Editing a minibinder against an acyl-CoA thioesterase

The target is an acyl-CoA thioesterase from Streptomycetaceae, possibly a single domain of the full protein. The site includes a proline-rich loop, a short glycine and alanine turn, and neighboring strands and helices that carry several basic residues.

Target sequence: MTPADAPATAVGTVRRRIEHVDTDASGVVHFSRYVSLLETFVLDHFEEHGAGLARIAELGADLAVTELTVRYRRPGAYRDPIVGEVVVEHVGAARVRVAASLLREETNGSRTELASGTLTFAAVHPTTGGPVPLPPTVRHTLKGITPDAARHDTAAH

The starting design, a helical minibinder of 79 residues: SLDFLKNLSKEELVELLIDFFEDLQEKPIDEETRRNSEYYIKLFKEKKENGEEVPDEEIKNALKDMSKYLKKYFVGPQF

Co-folded model of the target and the binder:
Amino acid sequence: MTPADAPATAVGTVRRRIEHVDTDASGVVHFSRYVSLLETFVLDHFEEHGAGLARIAELGADLAVTELTVRYRRPGAYRDPIVGEVVVEHVGAARVRVAASLLREETNGSRTELASGTLTFAAVHPTTGGPVPLPPTVRHTLKGITPDAARHDTAAH
Amino acid sequence: SLDFLKNLSKEELVELLIDFFEDLQEKPIDEETRRNSEYYIKLFKEKKENGEEVPDEEIKNALKDMSKYLKKYFVGPQF
Repeated sequence: MTPADAPATAVGTVRRRIEHVDTDASGVVHFSRYVSLLETFVLDHFEEHGAGLARIAELGADLAVTELTVRYRRPGAYRDPIVGEVVVEHVGAARVRVAASLLREETNGSRTELASGTLTFAAVHPTTGGPVPLPPTVRHTLKGITPDAARHDTAAH
Repeated sequence: SLDFLKNLSKEELVELLIDFFEDLQEKPIDEETRRNSEYYIKLFKEKKENGEEVPDEEIKNALKDMSKYLKKYFVGPQF
């Protein structure tokens, strides 16, 4: 029996490390850097599923963050090994809302949440910056990895 | 504007429009806009659920309204 199953909130495969640029004079992560780290893991998640920024650009659109929230739990420190846990919560016609957690991997294999937040992206025209709908293939890809899509398939029976 | 929408099937347009007007409900919109949005959501979901086609005129009206509301309520910051 495998006890470690968390398919709905999948911890990402990309591993990163707190870098010097992320820290302040006290040697801990500056509060503003948590936003960039959360966004980085969200974009890693999109890339893993074929909906990364390069693909979106090929299809004639770009993403801009329009809303964010962050809750700070514990300080991160220089060289802390980190991973992201990402959930695509909602995919609309012209926006995507994503929840993410920044986790420190401990030496014993457990994970400590350093921060969590929600980012909302708007689809925008790459030249004008005006709002546009998400490209259809990106929208379908991201809808396919939401928790509701997975549950609908099983709930239909 | 919304050039890539021209390549979508009727079915794809209806799905997109439902998603759009549902998102619009979360914005600080006035009562008239909210009622208009609710009209499209109910009509399009009912037709889809019943396996009926949405009338072309309703799709055209919804697309015109979407274009107007997208510009008004979905403008995000430039990065």

Every structure and binding effect here comes from a predictive model, not from measurement. Each mutant is an edited binder, compared with the parent sequence, meaning the best design so far.

What does Phe4Ile do in the binder's opening loop?

Prediction: The effect is positive, and this mutant becomes the parent sequence. Phenylalanine lies along target Pro133, Leu134, Pro135 and Pro136. Isoleucine keeps only Pro133 and Pro135, while binder Met66 now reaches target Pro133. The smaller side chain may let its neighbors settle against the prolines.

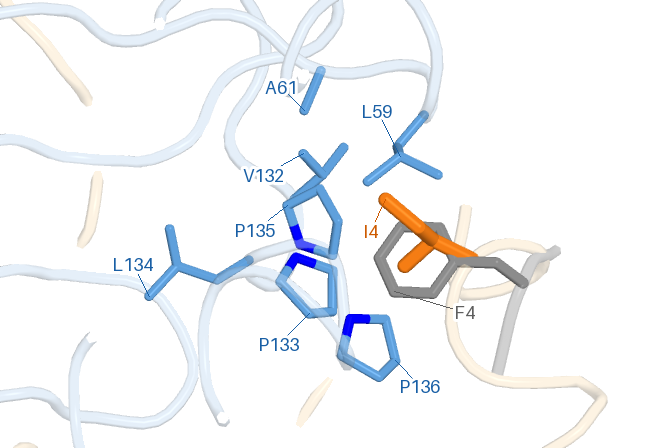
Phe4Ile beside target Pro133 to Pro136, with the old side chain gray, the new one orange and target residues blue. In every panel, a dashed line is a polar contact in that particular model; the text follows the consensus of the predictions, so the two can differ.

What about Ser1Gly, at the tip of the chain?

Prediction: There is essentially no change, so the parent sequence stays. Serine has no lasting contact to lose, and glycine only grazes target Val132 and Pro133.

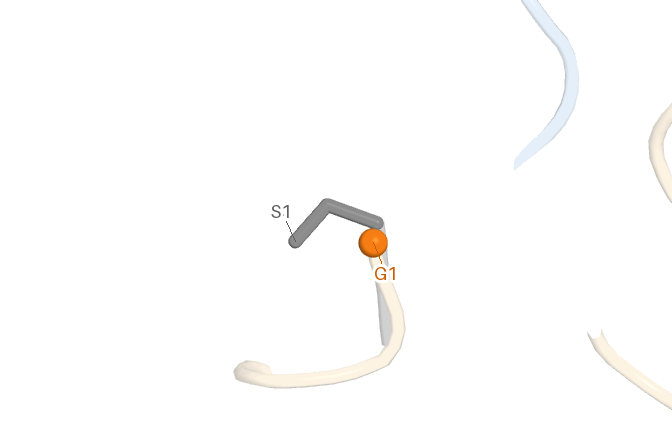
Ser1Gly, with no target residue near enough to draw.

How does Ile4Leu compare?

Prediction: It comes out level, and Ile4 stays. Leucine keeps target Pro133 and trades Pro135 for Val132, suggesting that either aliphatic shape suits this nonpolar surface.

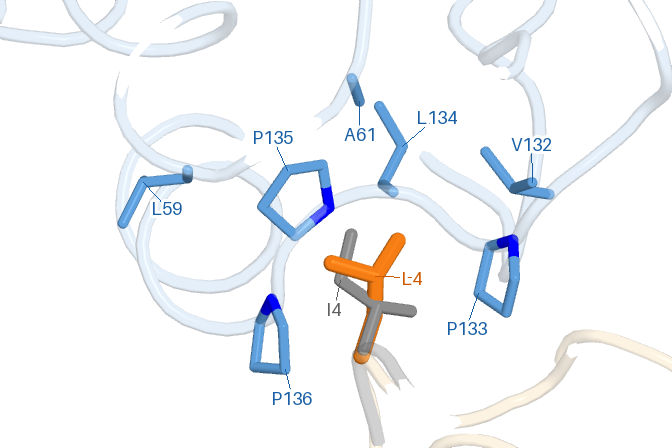
Ile4Leu beside target Val132, Pro133 and Pro135.

What happens with Leu16Pro and Glu26Ser, both in the first helix?

Prediction: The pair is strongly disfavored and is dropped. In the parent sequence, Leu16 rests against target Ala93 and Arg139, and Glu26 forms a salt bridge with target Arg95. The mutant cannot be placed reliably on the target. Proline may disrupt the helix and serine removes a charge, but their effects cannot be separated.

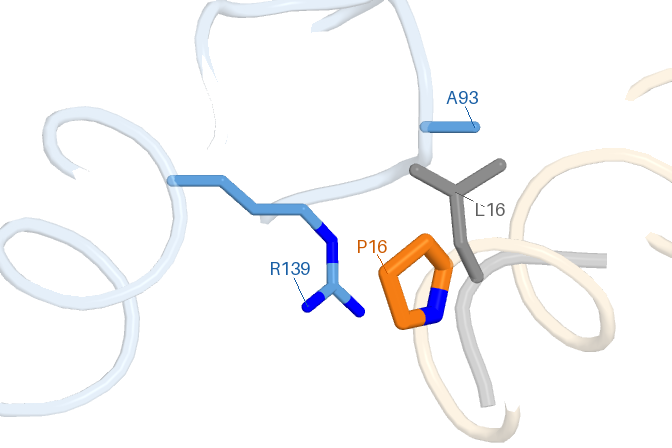
Leu16Pro with target Ala93 and Arg139.

What does Phe79Leu do at the binder's far end?

Prediction: The effect is neutral, and the edit is not kept. Neither side chain holds a steady contact with the target.

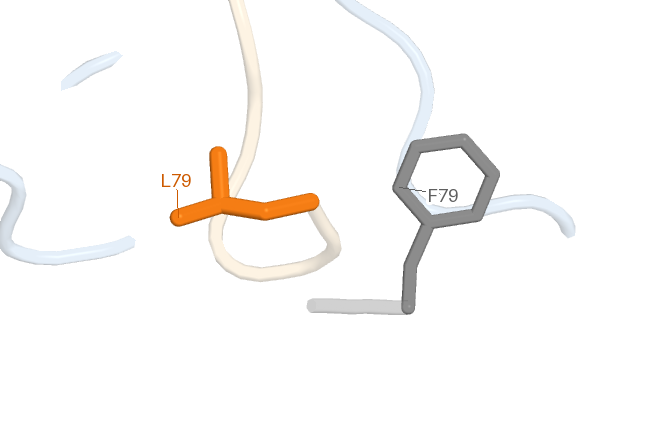
Phe79Leu, with the old binder overlaid on the new pose and no target residue within drawing range.

How do Leu70Trp, in the third helix, and Phe79Asn fare together?

Prediction: They come out far behind and are discarded. Like leucine, tryptophan covers target Pro131, Val132 and Pro133, and it adds a hydrogen bond to the Pro131 backbone. Position 79 stays free. Some contacts appear elsewhere, but binder Phe20 and Met66 lose their packing, and binder Asp23 shifts its hydrogen bond from target His90 to the Ala93 backbone. The bulky ring plausibly pushes the interface out of register.

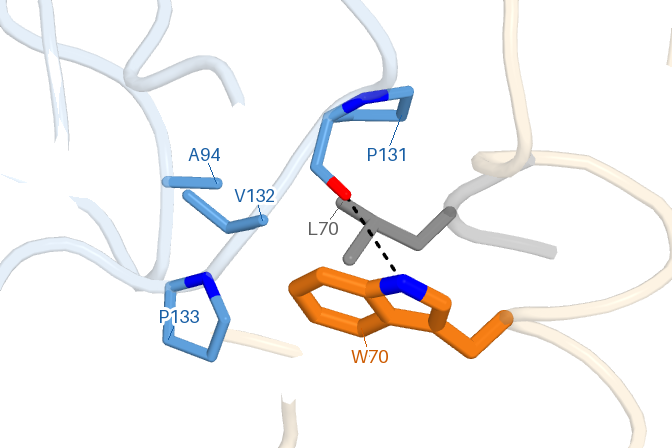
Leu70Trp beside target Pro131, Val132 and Pro133.

What follows from Leu5Phe in the opening loop?

Prediction: This mutant is expected to be a weaker binder, so Leu5 stays. The ring keeps leucine's contact with target Pro133 and adds Pro136, but binder Leu2 and Met66 both lose Pro133. One larger residue seems to crowd out its neighbors.

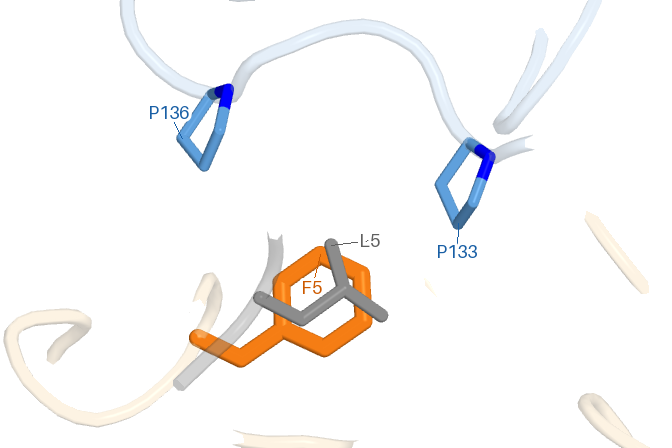
Leu5Phe beside target Pro133 and Pro136.

What about Glu58Val in the third helix with Gly76Pro in the tail?

Prediction: The calculation favors the pair, and both edits join the parent sequence. Position 58 has no steady target contact either way. Gly76 only brushes target Thr66, whereas proline sits against target Val124, and binder Phe74 picks up target Pro131. Proline may add nonpolar surface and stiffen the tail, though neither edit is tested alone.

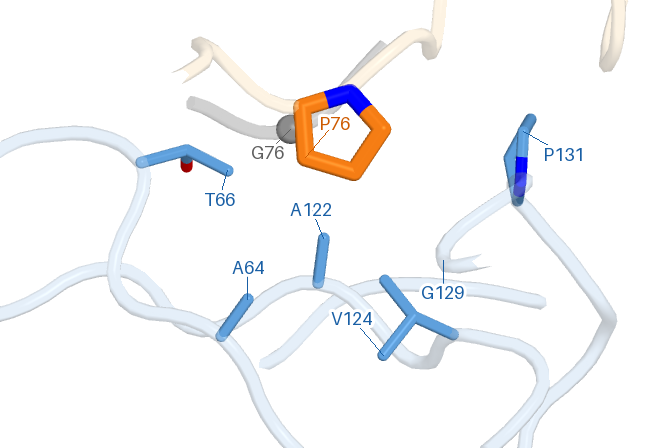
Gly76Pro among target Thr66, Val124 and Pro131.

How does Ile4Phe fare alongside Asp19Glu in the first helix?

Prediction: The effect is strongly negative, and neither is kept. Phenylalanine adds a contact with target Pro136. Glutamate retains the salt bridges to target Arg139 and Lys143 but moves from Gly92 to Ala93. Meanwhile binder Asp23 loses its bridge to target Arg95, and binder Leu5 loses target Pro133. Phenylalanine already trails isoleucine on its own, and the longer acid may add to the cost by shifting the helix.

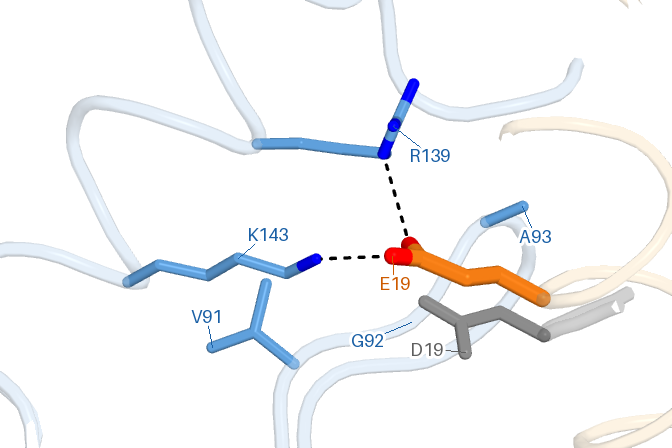
Asp19Glu near target Gly92, Ala93, Arg139 and Lys143.

What do Asp23Glu and Asn36Ile do in the first and second helices?

Prediction: The mutant comes out behind and is set aside. Aspartate hydrogen-bonds to target His90 and pairs with Arg95. Glutamate keeps that salt bridge but exchanges His90 for backbone hydrogen bonds to target Ala93, Ala94 and Arg95. Position 36 stays off the interface. The shorter acid may fit better, although an effect of Ile36 on the fold cannot be excluded.

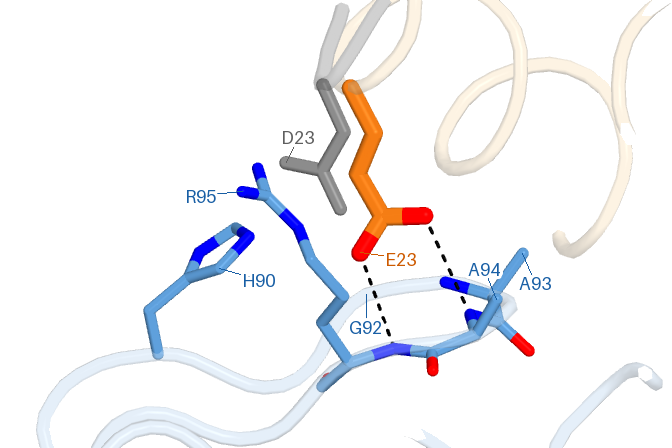
Asp23Glu near target His90, Ala93, Ala94 and Arg95.

What if Leu70Val is combined with Pro77Ser in the tail?

Prediction: A much weaker binder is expected, and the parent sequence stands. Leu70 normally covers target Pro131 to Pro133, and binder Pro77 meets target Thr66. The mutant has no trustworthy placement, so reduced reach and a looser tail are only possible explanations.

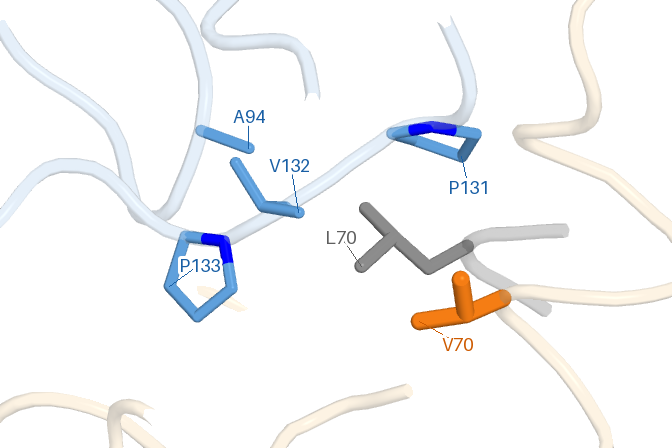
Leu70Val with target Pro131, Val132 and Pro133.

And Leu70Thr by itself?

Prediction: It is heavily disfavored, so Leu70 remains. Threonine keeps target Pro131 but gives up Val132 and Pro133, and binder Leu2 and Met66 also lose Pro133. This isolates position 70, where a short, polar side chain appears unable to hold the nonpolar cluster together.

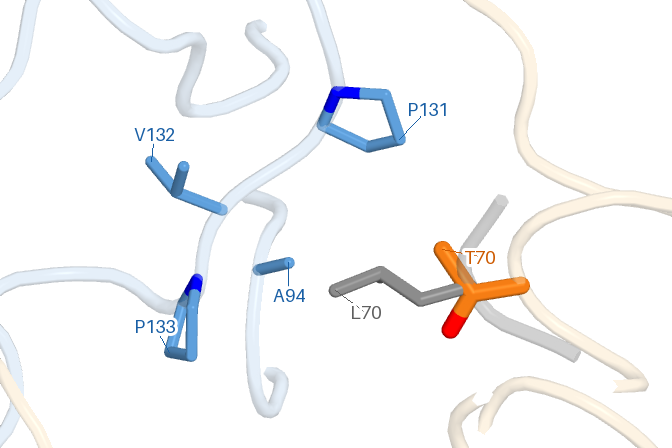
Leu70Thr beside target Pro131, Val132 and Pro133.

What does Leu16Ala do in the first helix?

Prediction: The effect is negative, and leucine is retained. Alanine scarcely reaches target Ala93 and Arg139, against which leucine fits. Since alanine suits helices well, lost packing is the likely cause.

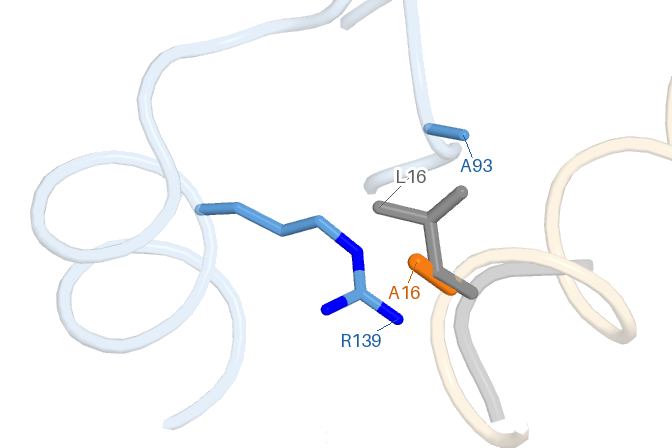
Leu16Ala beside target Ala93 and Arg139.

How does the opening loop respond to Leu5Ser and Leu8Gln?

Prediction: The mutant falls behind and is dropped. Serine loses leucine's contact with target Pro133, while glutamine still meets target Pro136. Binder Leu2 also leaves target Pro133, and binder Ile4 leaves target Pro135. Polar side chains are probably poor partners for these hydrocarbon rings.

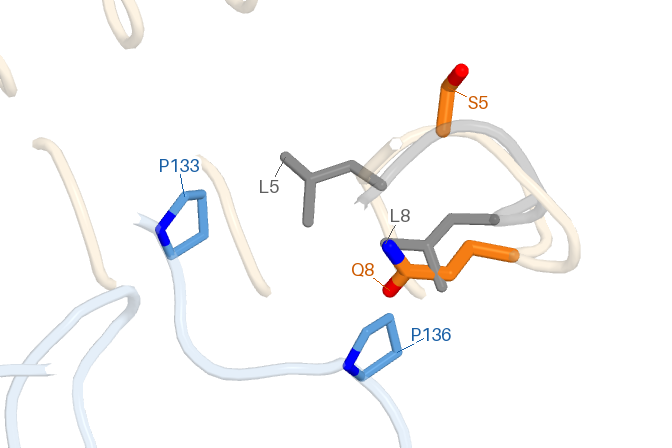
Leu5Ser and Leu8Gln beside target Pro133 and Pro136.

What comes of Val75Met in the tail?

Prediction: It roughly ties with the parent sequence and is not adopted. Valine skims target Pro131, whereas methionine lies against both Gly130 and Pro131. Binder Leu70 loses target Val132, which may cancel the gain.

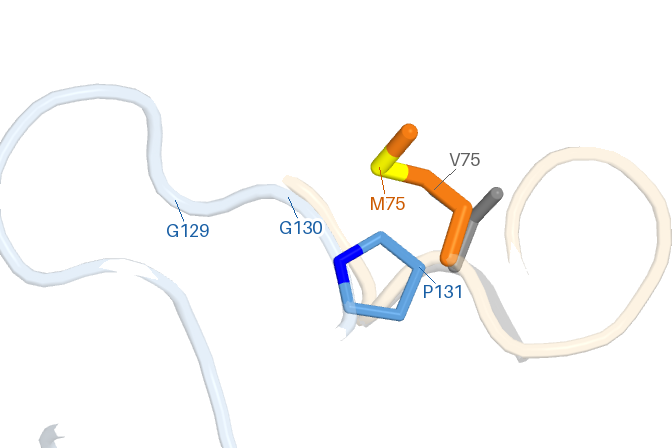
Val75Met beside target Gly129, Gly130 and Pro131.

What about Leu2Asp and Val75Gly, near opposite ends of the binder?

Prediction: The calculation disfavors them, and neither is kept. Aspartate gives up leucine's contact with target Pro133, which binder Met66 also loses. Glycine, like valine, makes only glancing contact. A charge in the nonpolar cluster, a more flexible tail, or both could be responsible.

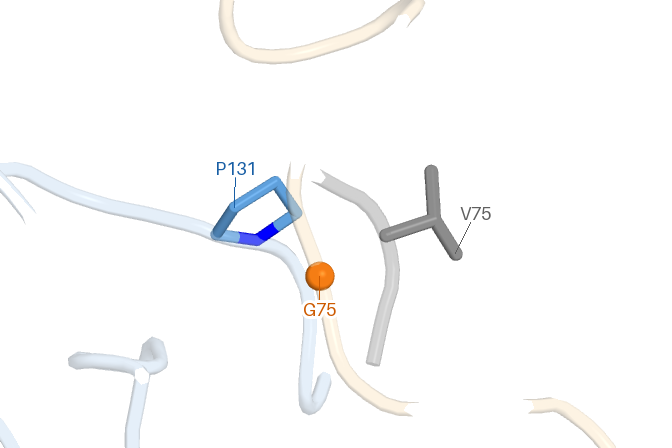
Val75Gly beside target Pro131.

The best design overall carries Phe4Ile, Glu58Val and Gly76Pro. It comes out far ahead of the start in the prediction, with a confidently modelled interface.

Final sequence: SLDILKNLSKEELVELLIDFFEDLQEKPIDEETRRNSEYYIKLFKEKKENGEEVPDEVIKNALKDMSKYLKKYFVPPQF

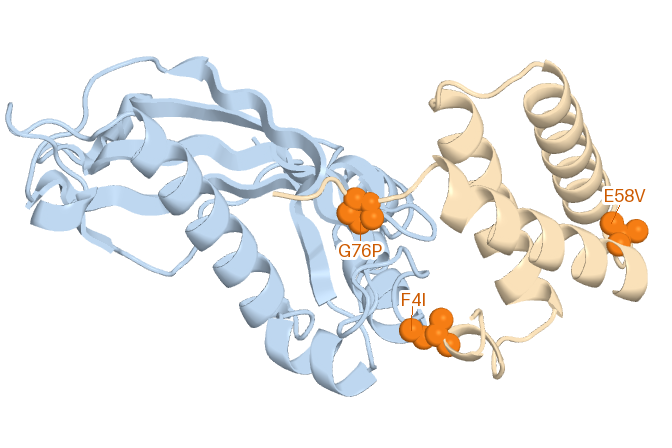
The final complex, with the target pale blue, the binder pale orange and the side chains changed by Phe4Ile, Glu58Val and Gly76Pro as orange spheres.

The predictions favor medium-sized nonpolar side chains around the target's Pro131 to Pro136 loop, supplied by binder Leu2, Leu5, Leu8, Met66, Leu70 and isoleucine or leucine at position 4. Leu70 looks especially important, since every mutant replacing it falls far behind. In the tail, binder Phe74, Pro76 and Pro77 extend the packing to target Pro131, Val124 and Thr66.

Along the binder's first helix, the favored arrangement puts Leu16 and Phe20 against target Ala93, with acids facing the basic residues: Asp19 toward target Arg139 and Lys143, Asp23 toward target His90 and Arg95, and Glu26 toward that same arginine.

The calculations argue against phenylalanine at binder positions 4 and 5, alanine at 16 and threonine at 70. Paired edits also caution, less directly, against tryptophan or valine at 70, proline in the first helix, longer acids at 19 and 23, and polar replacements for the opening loop's leucines. An added contact seems to offer little when it displaces the contacts around it.